Minibinder mutants against the bacterial stress protein UspA

A tyrosine on one helix of UspA marked a mostly hydrophobic site, which also took in a β-strand available for backbone pairing and the protein's N-terminus. A 69-residue minibinder was varied against this site. Every structure and every effect on binding described here was computed, not measured.

Target sequence: MGKVTINNILVPVDFSDPGVKALTYAAQMASLFDATVLMAYVIEPVPMPAEISMAAVYDPDIEDRALERLAMIGETHFTDCHRETPIILRGHAGTELVKCAQTQASDLIVLGTHGYTGLKHLLLGSTAEYVVRSAPCPVLTIRHDA

Starting binder sequence: RDYRVNLEDDPEAGLLYVEIRDLDTGDAETFPLPFNGADIESLYLRDDDGDVYAVPLDADDFTMVWPLR

Folding the sequences together gives this model.
Amino acid sequence: MGKVTINNILVPVDFSDPGVKALTYAAQMASLFDATVLMAYVIEPVPMPAEISMAAVYDPDIEDRALERLAMIGETHFTDCHRETPIILRGHAGTELVKCAQTQASDLIVLGTHGYTGLKHLLLGSTAEYVVRSAPCPVLTIRHDA
Amino acid sequence: RDYRVNLEDDPEAGLLYVEIRDLDTGDAETFPLPFNGADIESLYLRDDDGDVYAVPLDADDFTMVWPLR
């Protein structure tokens, strides 16, 4: 039994340029497997000095704006794909993404990353490093070097 | 555990096949990936023992892979 089956693809989004290439590739994977795409965005805690008011940095609409951006991304990149409503998570990005993959029964995580031309090793960000070591499913990394 | 990875193109289908063979049992899994040349980097897999392997997808030859430390 050597045939791989993928039904649920988790696509972490951080609204960066490396993430856009991962979105494009995730759409190709979803089409190949007729899989459902789930986008996730993690809101990380903002470190603040004790003398700065929380009211000055608190944004009560941050989840709604993130969901609007994710909906636009879904219409741009996943028009012809099955997709679920995107999920907003709060906390340490790597931990929350691994928990999300478990909870949503993800079969694949697609991540953007940075590559160095001519290097023999992968340079990952701290979130991606955590996810590739801890995920309950395969993780595919997409190079950003254009 | 020792795995051998073979990469095989299917240009007619537009796919890259990643075959991962367990050298102890001879069992293999094949992962079909849309081929776009330079954009795919690595596939990370966990085996039944809980070890995580990085499978480089930009190599031109088959390769042996070992667990991440």

In the starting design, binder strand 4 paired with target V139 and T141 through E41, S42 and Y44. On strand 3, binder F31 lay against target V4 and P138, while binder P32, L33 and P34 covered the helix carrying target Y25, M29, L32 and F33. Mutations always refer to the binder. Each mutant was made from the current lead, initially the starting design, and compared with it.

Mutant 1, L15M+D39K+E41N+R46I, was predicted to destabilize the complex, and was dropped. Binder D39 had formed a salt bridge with target K21, which a lysine could not do. Binder I46 touched target P136 and C137 but gave up the arginine's hydrogen bond to the target R133 backbone. M15 and N41 preserved the earlier contacts, so the lost polar interactions were a plausible cause.

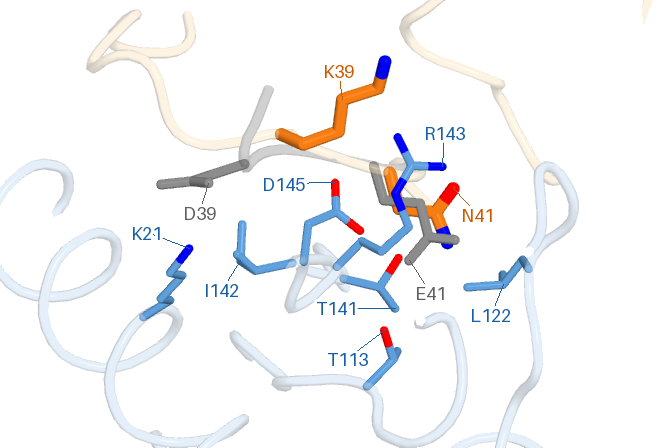
E41N and D39K near target K21, T141 and R143, with old side chains gray, new ones orange and target residues blue. Each close-up shows one of several predicted models, with close polar atoms joined by dashes; the text goes by what most predictions agree on, which may be fewer bonds.

Mutant 2, A38V+Y44H+R46G, was far less likely to bind, by the model, and was discarded. It had no reliable placement on the target, so its contacts could not be read. Binder Y44 had rested on target V132 and T141, and histidine is smaller and more polar. Glycine at 46 removed a hydrogen-bonding side chain and may have loosened strand 4.

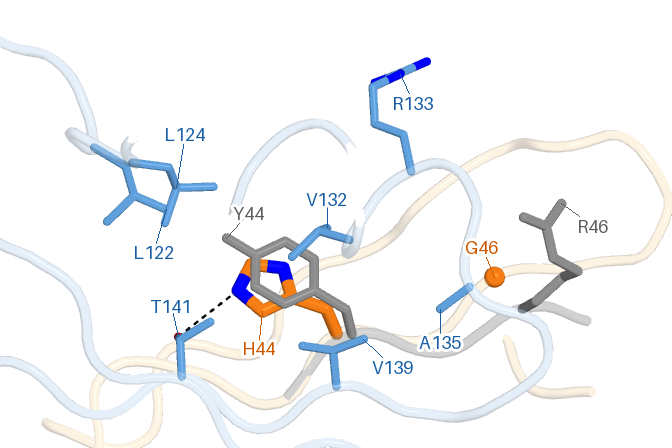
Y44H and R46G near target V132, R133 and T141.

Mutant 3, A28M+N36H+E41S+R46G, was predicted to be highly damaging and was also set aside. The model could not settle on a bound arrangement. The mutations replaced binder N36, which had touched target Y25, and shortened binder E41, which had lain along target T141 and R143. R46G was shared with mutant 2, making it a suspect, though it was never tried alone.

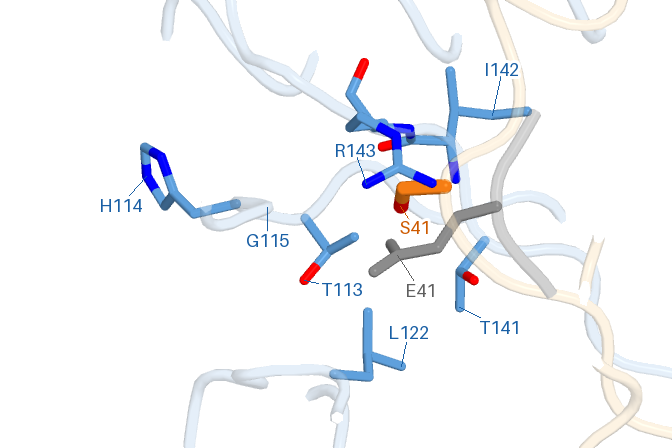
E41S near target T141 and R143, with the mutant laid onto the earlier design's pose.

Mutant 4, A38I, was predicted to be neutral, so the starting design stayed the lead. In the loop after strand 3, the backbone of binder A38 had hydrogen-bonded to target R143. Isoleucine instead settled against target T24 and Y25, apparently an even exchange of a polar contact for a hydrophobic one.

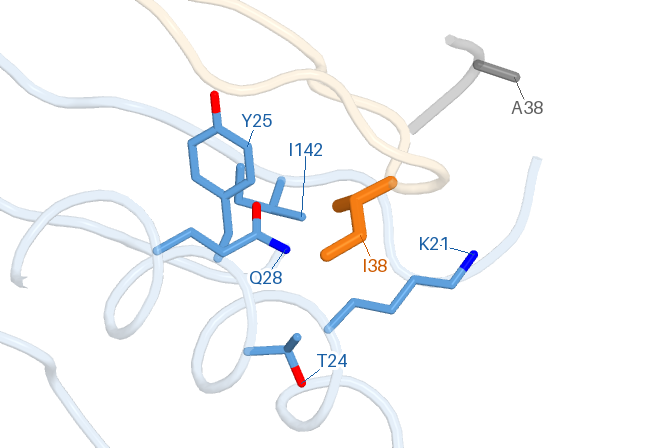
A38I near target T24 and Y25, with the old binder laid onto the new pose.

Mutant 5, R69P, was predicted to stabilize the complex and became the current lead. The binder's C-terminal residue kept its backbone hydrogen bond to target R133. Elsewhere, binder T30 gained backbone pairing with target V4, and binder E41 a further hydrogen bond to target T141. Removing a positive side chain beside a target arginine may have relieved repulsion.

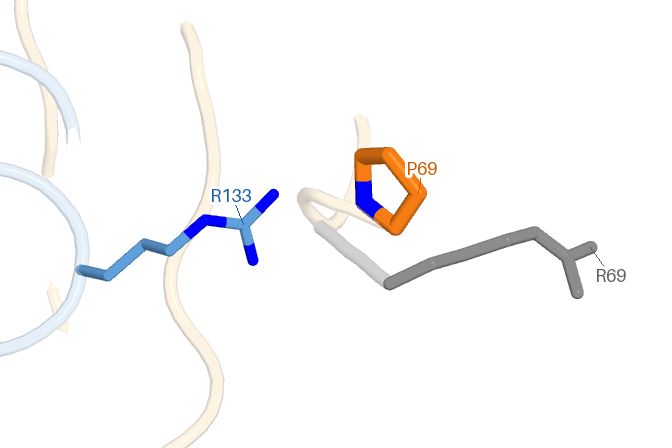
R69P beside target R133.

Mutant 6, T30L+F31W+A38I, was predicted to be beneficial, and all three mutations were carried forward. Binder L30 leaned on target K3 and extended the backbone pairing from target V4 to G2. The larger ring of binder W31 reached target I6 and L108 as well as V4 and P138, while binder I38 met target Y25. Since A38I alone had been neutral, the strand 3 pair was the likelier source of the gain.

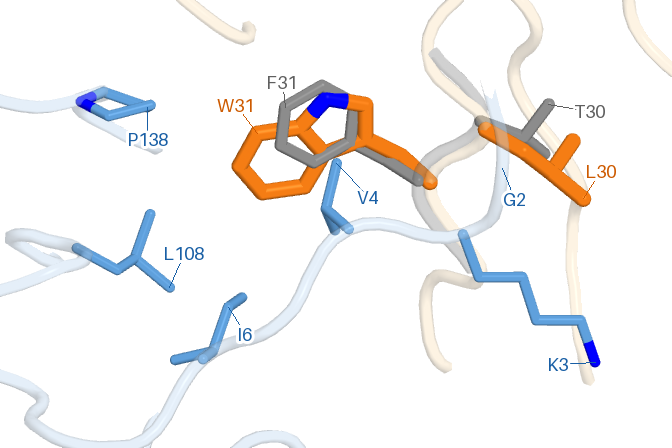
T30L and F31W near target G2, K3, V4, I6, L108 and P138.

Mutant 7, Y44F, was predicted to be tolerated, without displacing the lead. Binder F44 retained the contacts with target V132 and T141 and added side-chain contact with target L122 and V139. The tyrosine hydroxyl therefore seemed dispensable in this largely nonpolar spot.

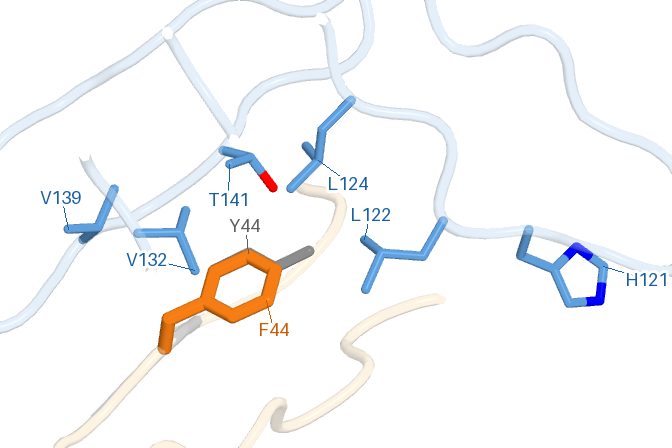
Y44F among target L122, V132, V139 and T141.

Mutant 8, W31M+I38F+D39F, was predicted to destabilize the complex severely and was not kept. Binder M31 touched only target V4, leaving target I6, L108 and P138 without the ring that had covered them. Binder F38 still met target Y25, but F39 traded a salt bridge with target R143 for contact with target D145. The emptied hydrophobic pocket probably contributed.

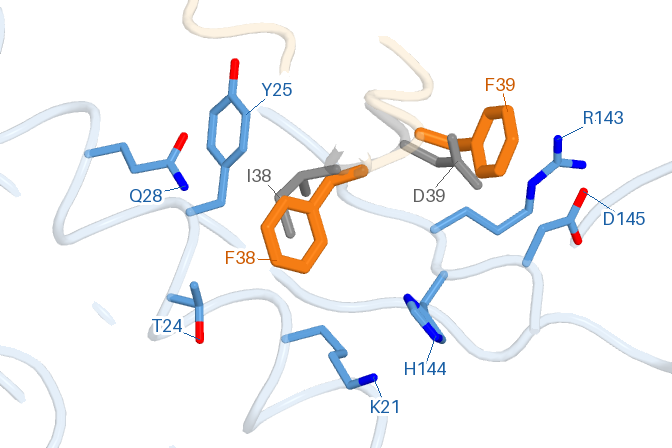
I38F and D39F near target T24, Y25, R143 and D145.

Mutant 9, D27L+E29L+Y44E, was much less likely to bind, by the model, and the lead stood. No dependable pose emerged. Binder D27 had only grazed target M1, and binder E29 had touched target V4. Y44E would have put a charge where a ring had covered target V132, a likely poor fit.

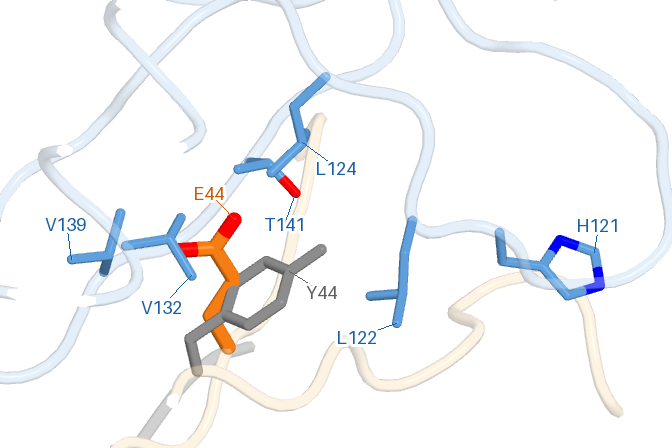
Y44E near target V132, V139 and T141, with the mutant laid onto the earlier design's pose.

Mutant 10, E29F+L33V+Y44V, was predicted to be strongly deleterious and was rejected. Binder V33 hardly reached target M29, and binder V44 lost the packing against target T141. Binder F29 touched target G2 instead of V4, and backbone hydrogen bonds from binder L30 to target V4 and binder P34 to target Y25 disappeared. The valines were probably too short to fill the interface.

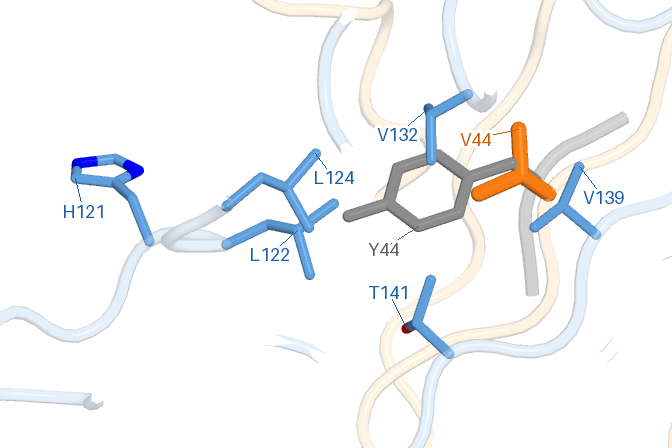
Y44V near target V132, V139 and T141.

Mutant 11, L15I+L33F+E41Q, was predicted to be damaging, leaving the lead unchanged. Binder I15 largely withdrew from target L32. However, binder F33 reached both target M29 and L140, and binder Q41 added a hydrogen bond to target T113, so the contacts did not clearly explain the result.

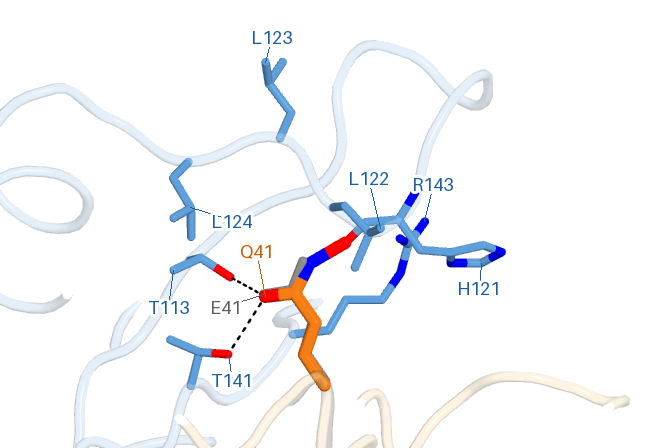
E41Q near target T113 and T141.

Mutant 12, L30I+E41K+D58T, was predicted to destabilize the complex greatly and went no further. Binder I30 maintained the pairing with the target's N-terminus. Binder T58 lost the aspartate's salt bridge to target R143, while binder K41 lost a hydrogen bond to target T141 and lay against that same arginine. Replacing acidic partners with a nearby positive charge was probably costly.

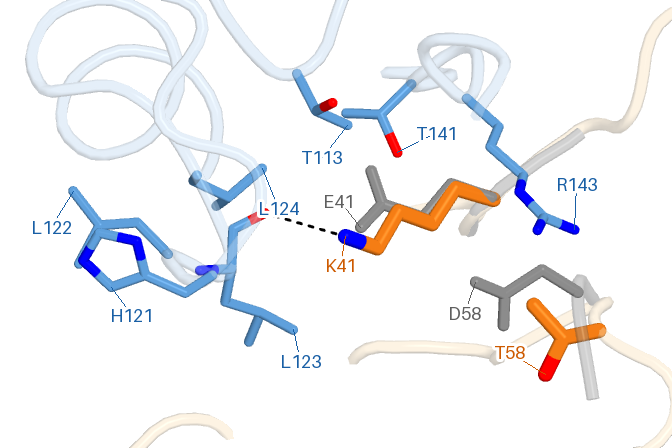
E41K and D58T near target T141 and R143.

Mutant 13, E29Y+D39N+L43V+A54F, was far less likely to bind, by the model, and was abandoned. It yielded no trustworthy complex. D39N removed the charge that had paired with target R143, and L43V shortened a side chain resting on target L140. The two new aromatic rings may also have been hard to accommodate, but the effects could not be separated.

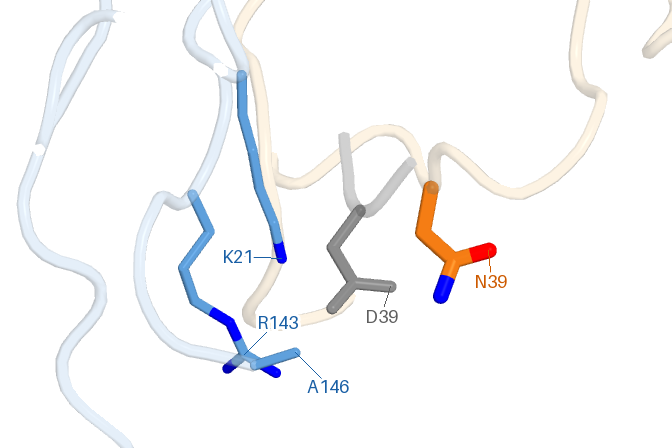
D39N near target K21 and R143, with the mutant laid onto the earlier design's pose.

Mutant 14, Y44W, was predicted to be neutral and was not adopted. Binder W44 spread over target L124, V132, V139 and T141 and hydrogen-bonded to the threonine. As with phenylalanine, the extra contacts brought no evident gain, suggesting that any of the three large aromatics sufficed.

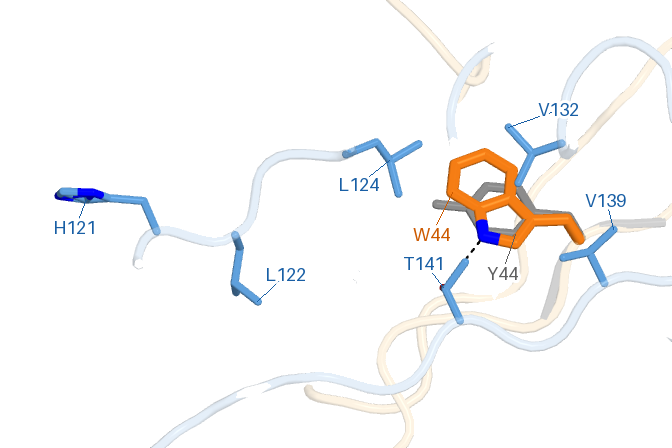
Y44W among target L124, V132, V139 and T141.

Mutant 15, L30I+W31F+I38A+P69R, was predicted to be deleterious, and the lead was retained. It restored the starting sequence except at position 30. Binder F31 no longer reached target I6 or L108, binder I30 lost target G2 and K3, and binder A38 left target Y25. The arginine also returned beside target R133, so the result agreed with mutants 5 and 6.

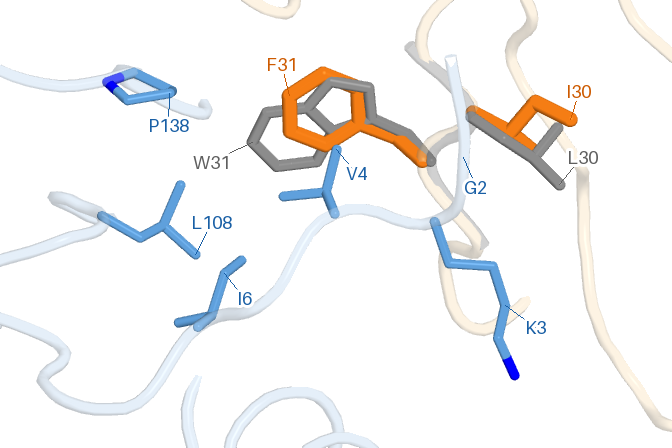
W31F and L30I near target G2, K3, V4, I6 and L108.

Mutant 16, F35N+I40P+Y44W+F62E, was predicted to be advantageous and became the current lead. Binder W44 covered much the same patch as in mutant 14, plus target L122. Binder P40 stayed on target Y25 but released target L140 and I142, and binder A28 gained backbone pairing with target G2. Positions 35 and 62 had no stable target contact before or after. With Y44W neutral alone, the gain may have involved a stiffer loop or effects on the binder's own fold.

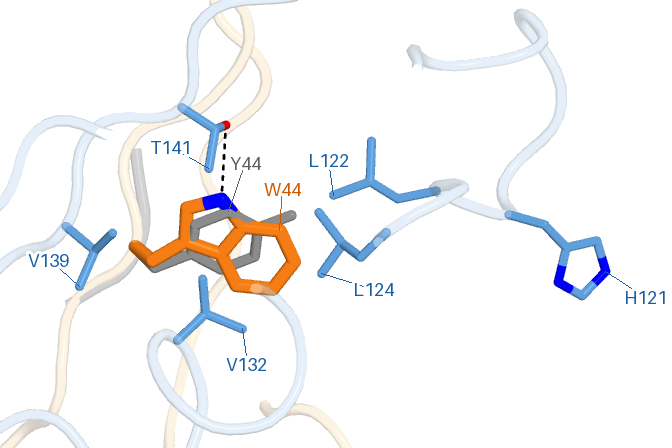
Y44W among target L122, L124, V132, V139 and T141.

Mutant 17, A54E, was predicted to be tolerated but no improvement, so it was left out. Neither side chain at this strand 5 position engaged the target, consistent with the lack of effect. Binder N36 regained a hydrogen bond to target Q28, to no apparent advantage.

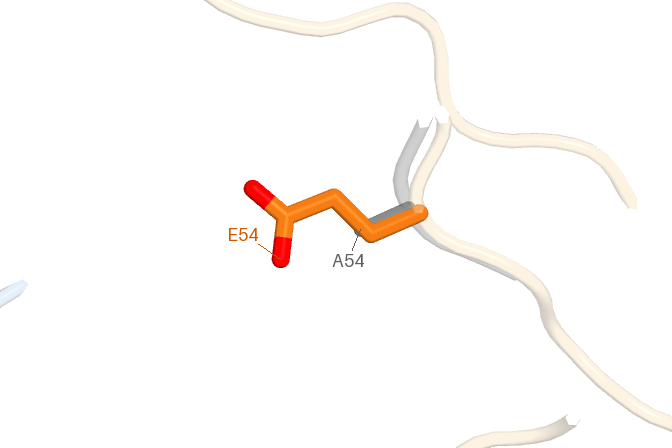
A54E, with no target residue close enough to be drawn.

Mutant 18, L30T+I38D+P69R, was less likely to bind, by the model, and was dropped. Binder T30 barely met target G2 and V4, where leucine had paired with both and covered target M1 and K3. Binder D38 gave up packing on target K21, T24 and Y25, and binder R69 placed like charge near target R133. A restored salt bridge between binder D39 and target K21 evidently did not compensate.

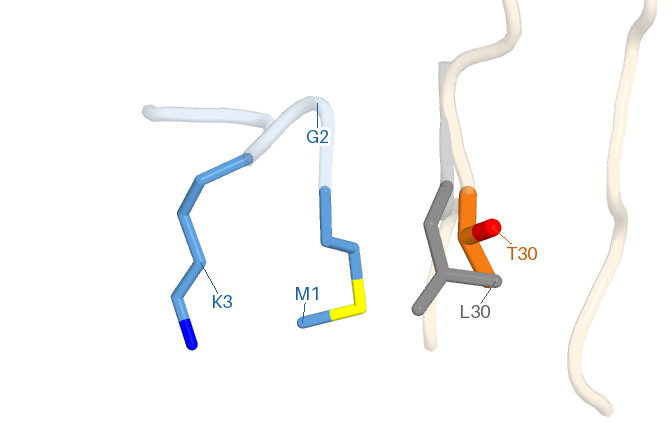
L30T near target M1, G2 and K3.

Mutant 19, E19K+D39A+W66H, was predicted to stabilize the complex and took over as the lead. Binder K19 touched target M1, as the glutamate had, while binder A39 and H66 made no lasting target contact. The contacts did not account for the gain. Binder D39 had by then only brushed target I142, which may explain why it could be spared.

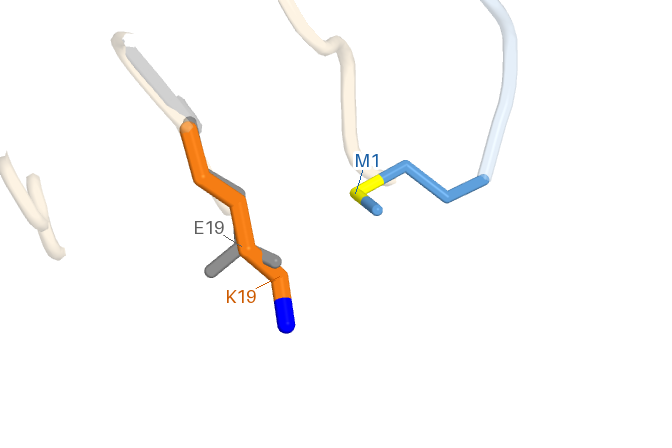
E19K beside target M1.

The best design overall was mutant 19, which carried E19K+T30L+F31W+F35N+A38I+D39A+I40P+Y44W+F62E+W66H+R69P. It had a confidently modelled interface and was predicted to be far more likely to bind than the starting design.

Final binder sequence: RDYRVNLEDDPEAGLLYVKIRDLDTGDAELWPLPNNGIAPESLWLRDDDGDVYAVPLDADDETMVHPLP

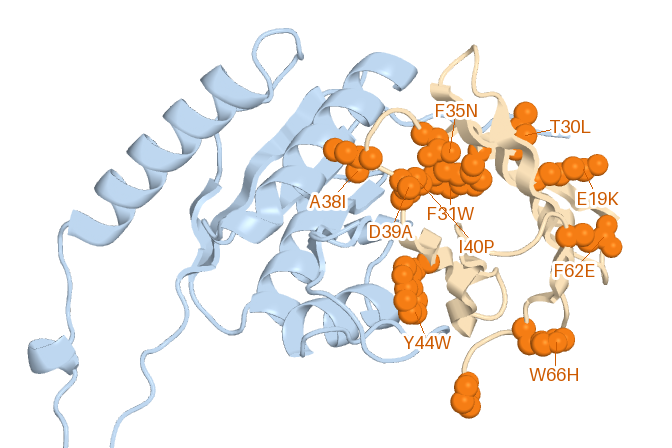
The final complex, with the target pale blue, the binder pale orange and side chains that differ from the start as orange spheres.

Overall, the predictions favored a binder that paired its backbone with two stretches of UspA: strand 3 with target G2 and V4, and strand 4 with target V139 and T141. Around those pairings they favored hydrophobic side chains, with leucine at binder 30, tryptophan at 31 against target V4, I6, L108 and P138, and a large aromatic at 44 over target V132. Binder P32, L33 and P34 covered the target Y25 helix, helped by I38 and P40, and L43 rested on target L140. Every lead also kept binder E41 by target T141 and R143, and binder R46 by the target R133 backbone.

The predictions argued against shrinking binder 31, 33, 43 or 44, placing a charge at 44 or glycine at 46, and bringing positive side chains close to target K21, R133 or R143. Most of those warnings came from combined mutations, so they were less certain than the single-mutant findings that proline was preferred to arginine at 69 and that tyrosine, phenylalanine and tryptophan served about equally at 44.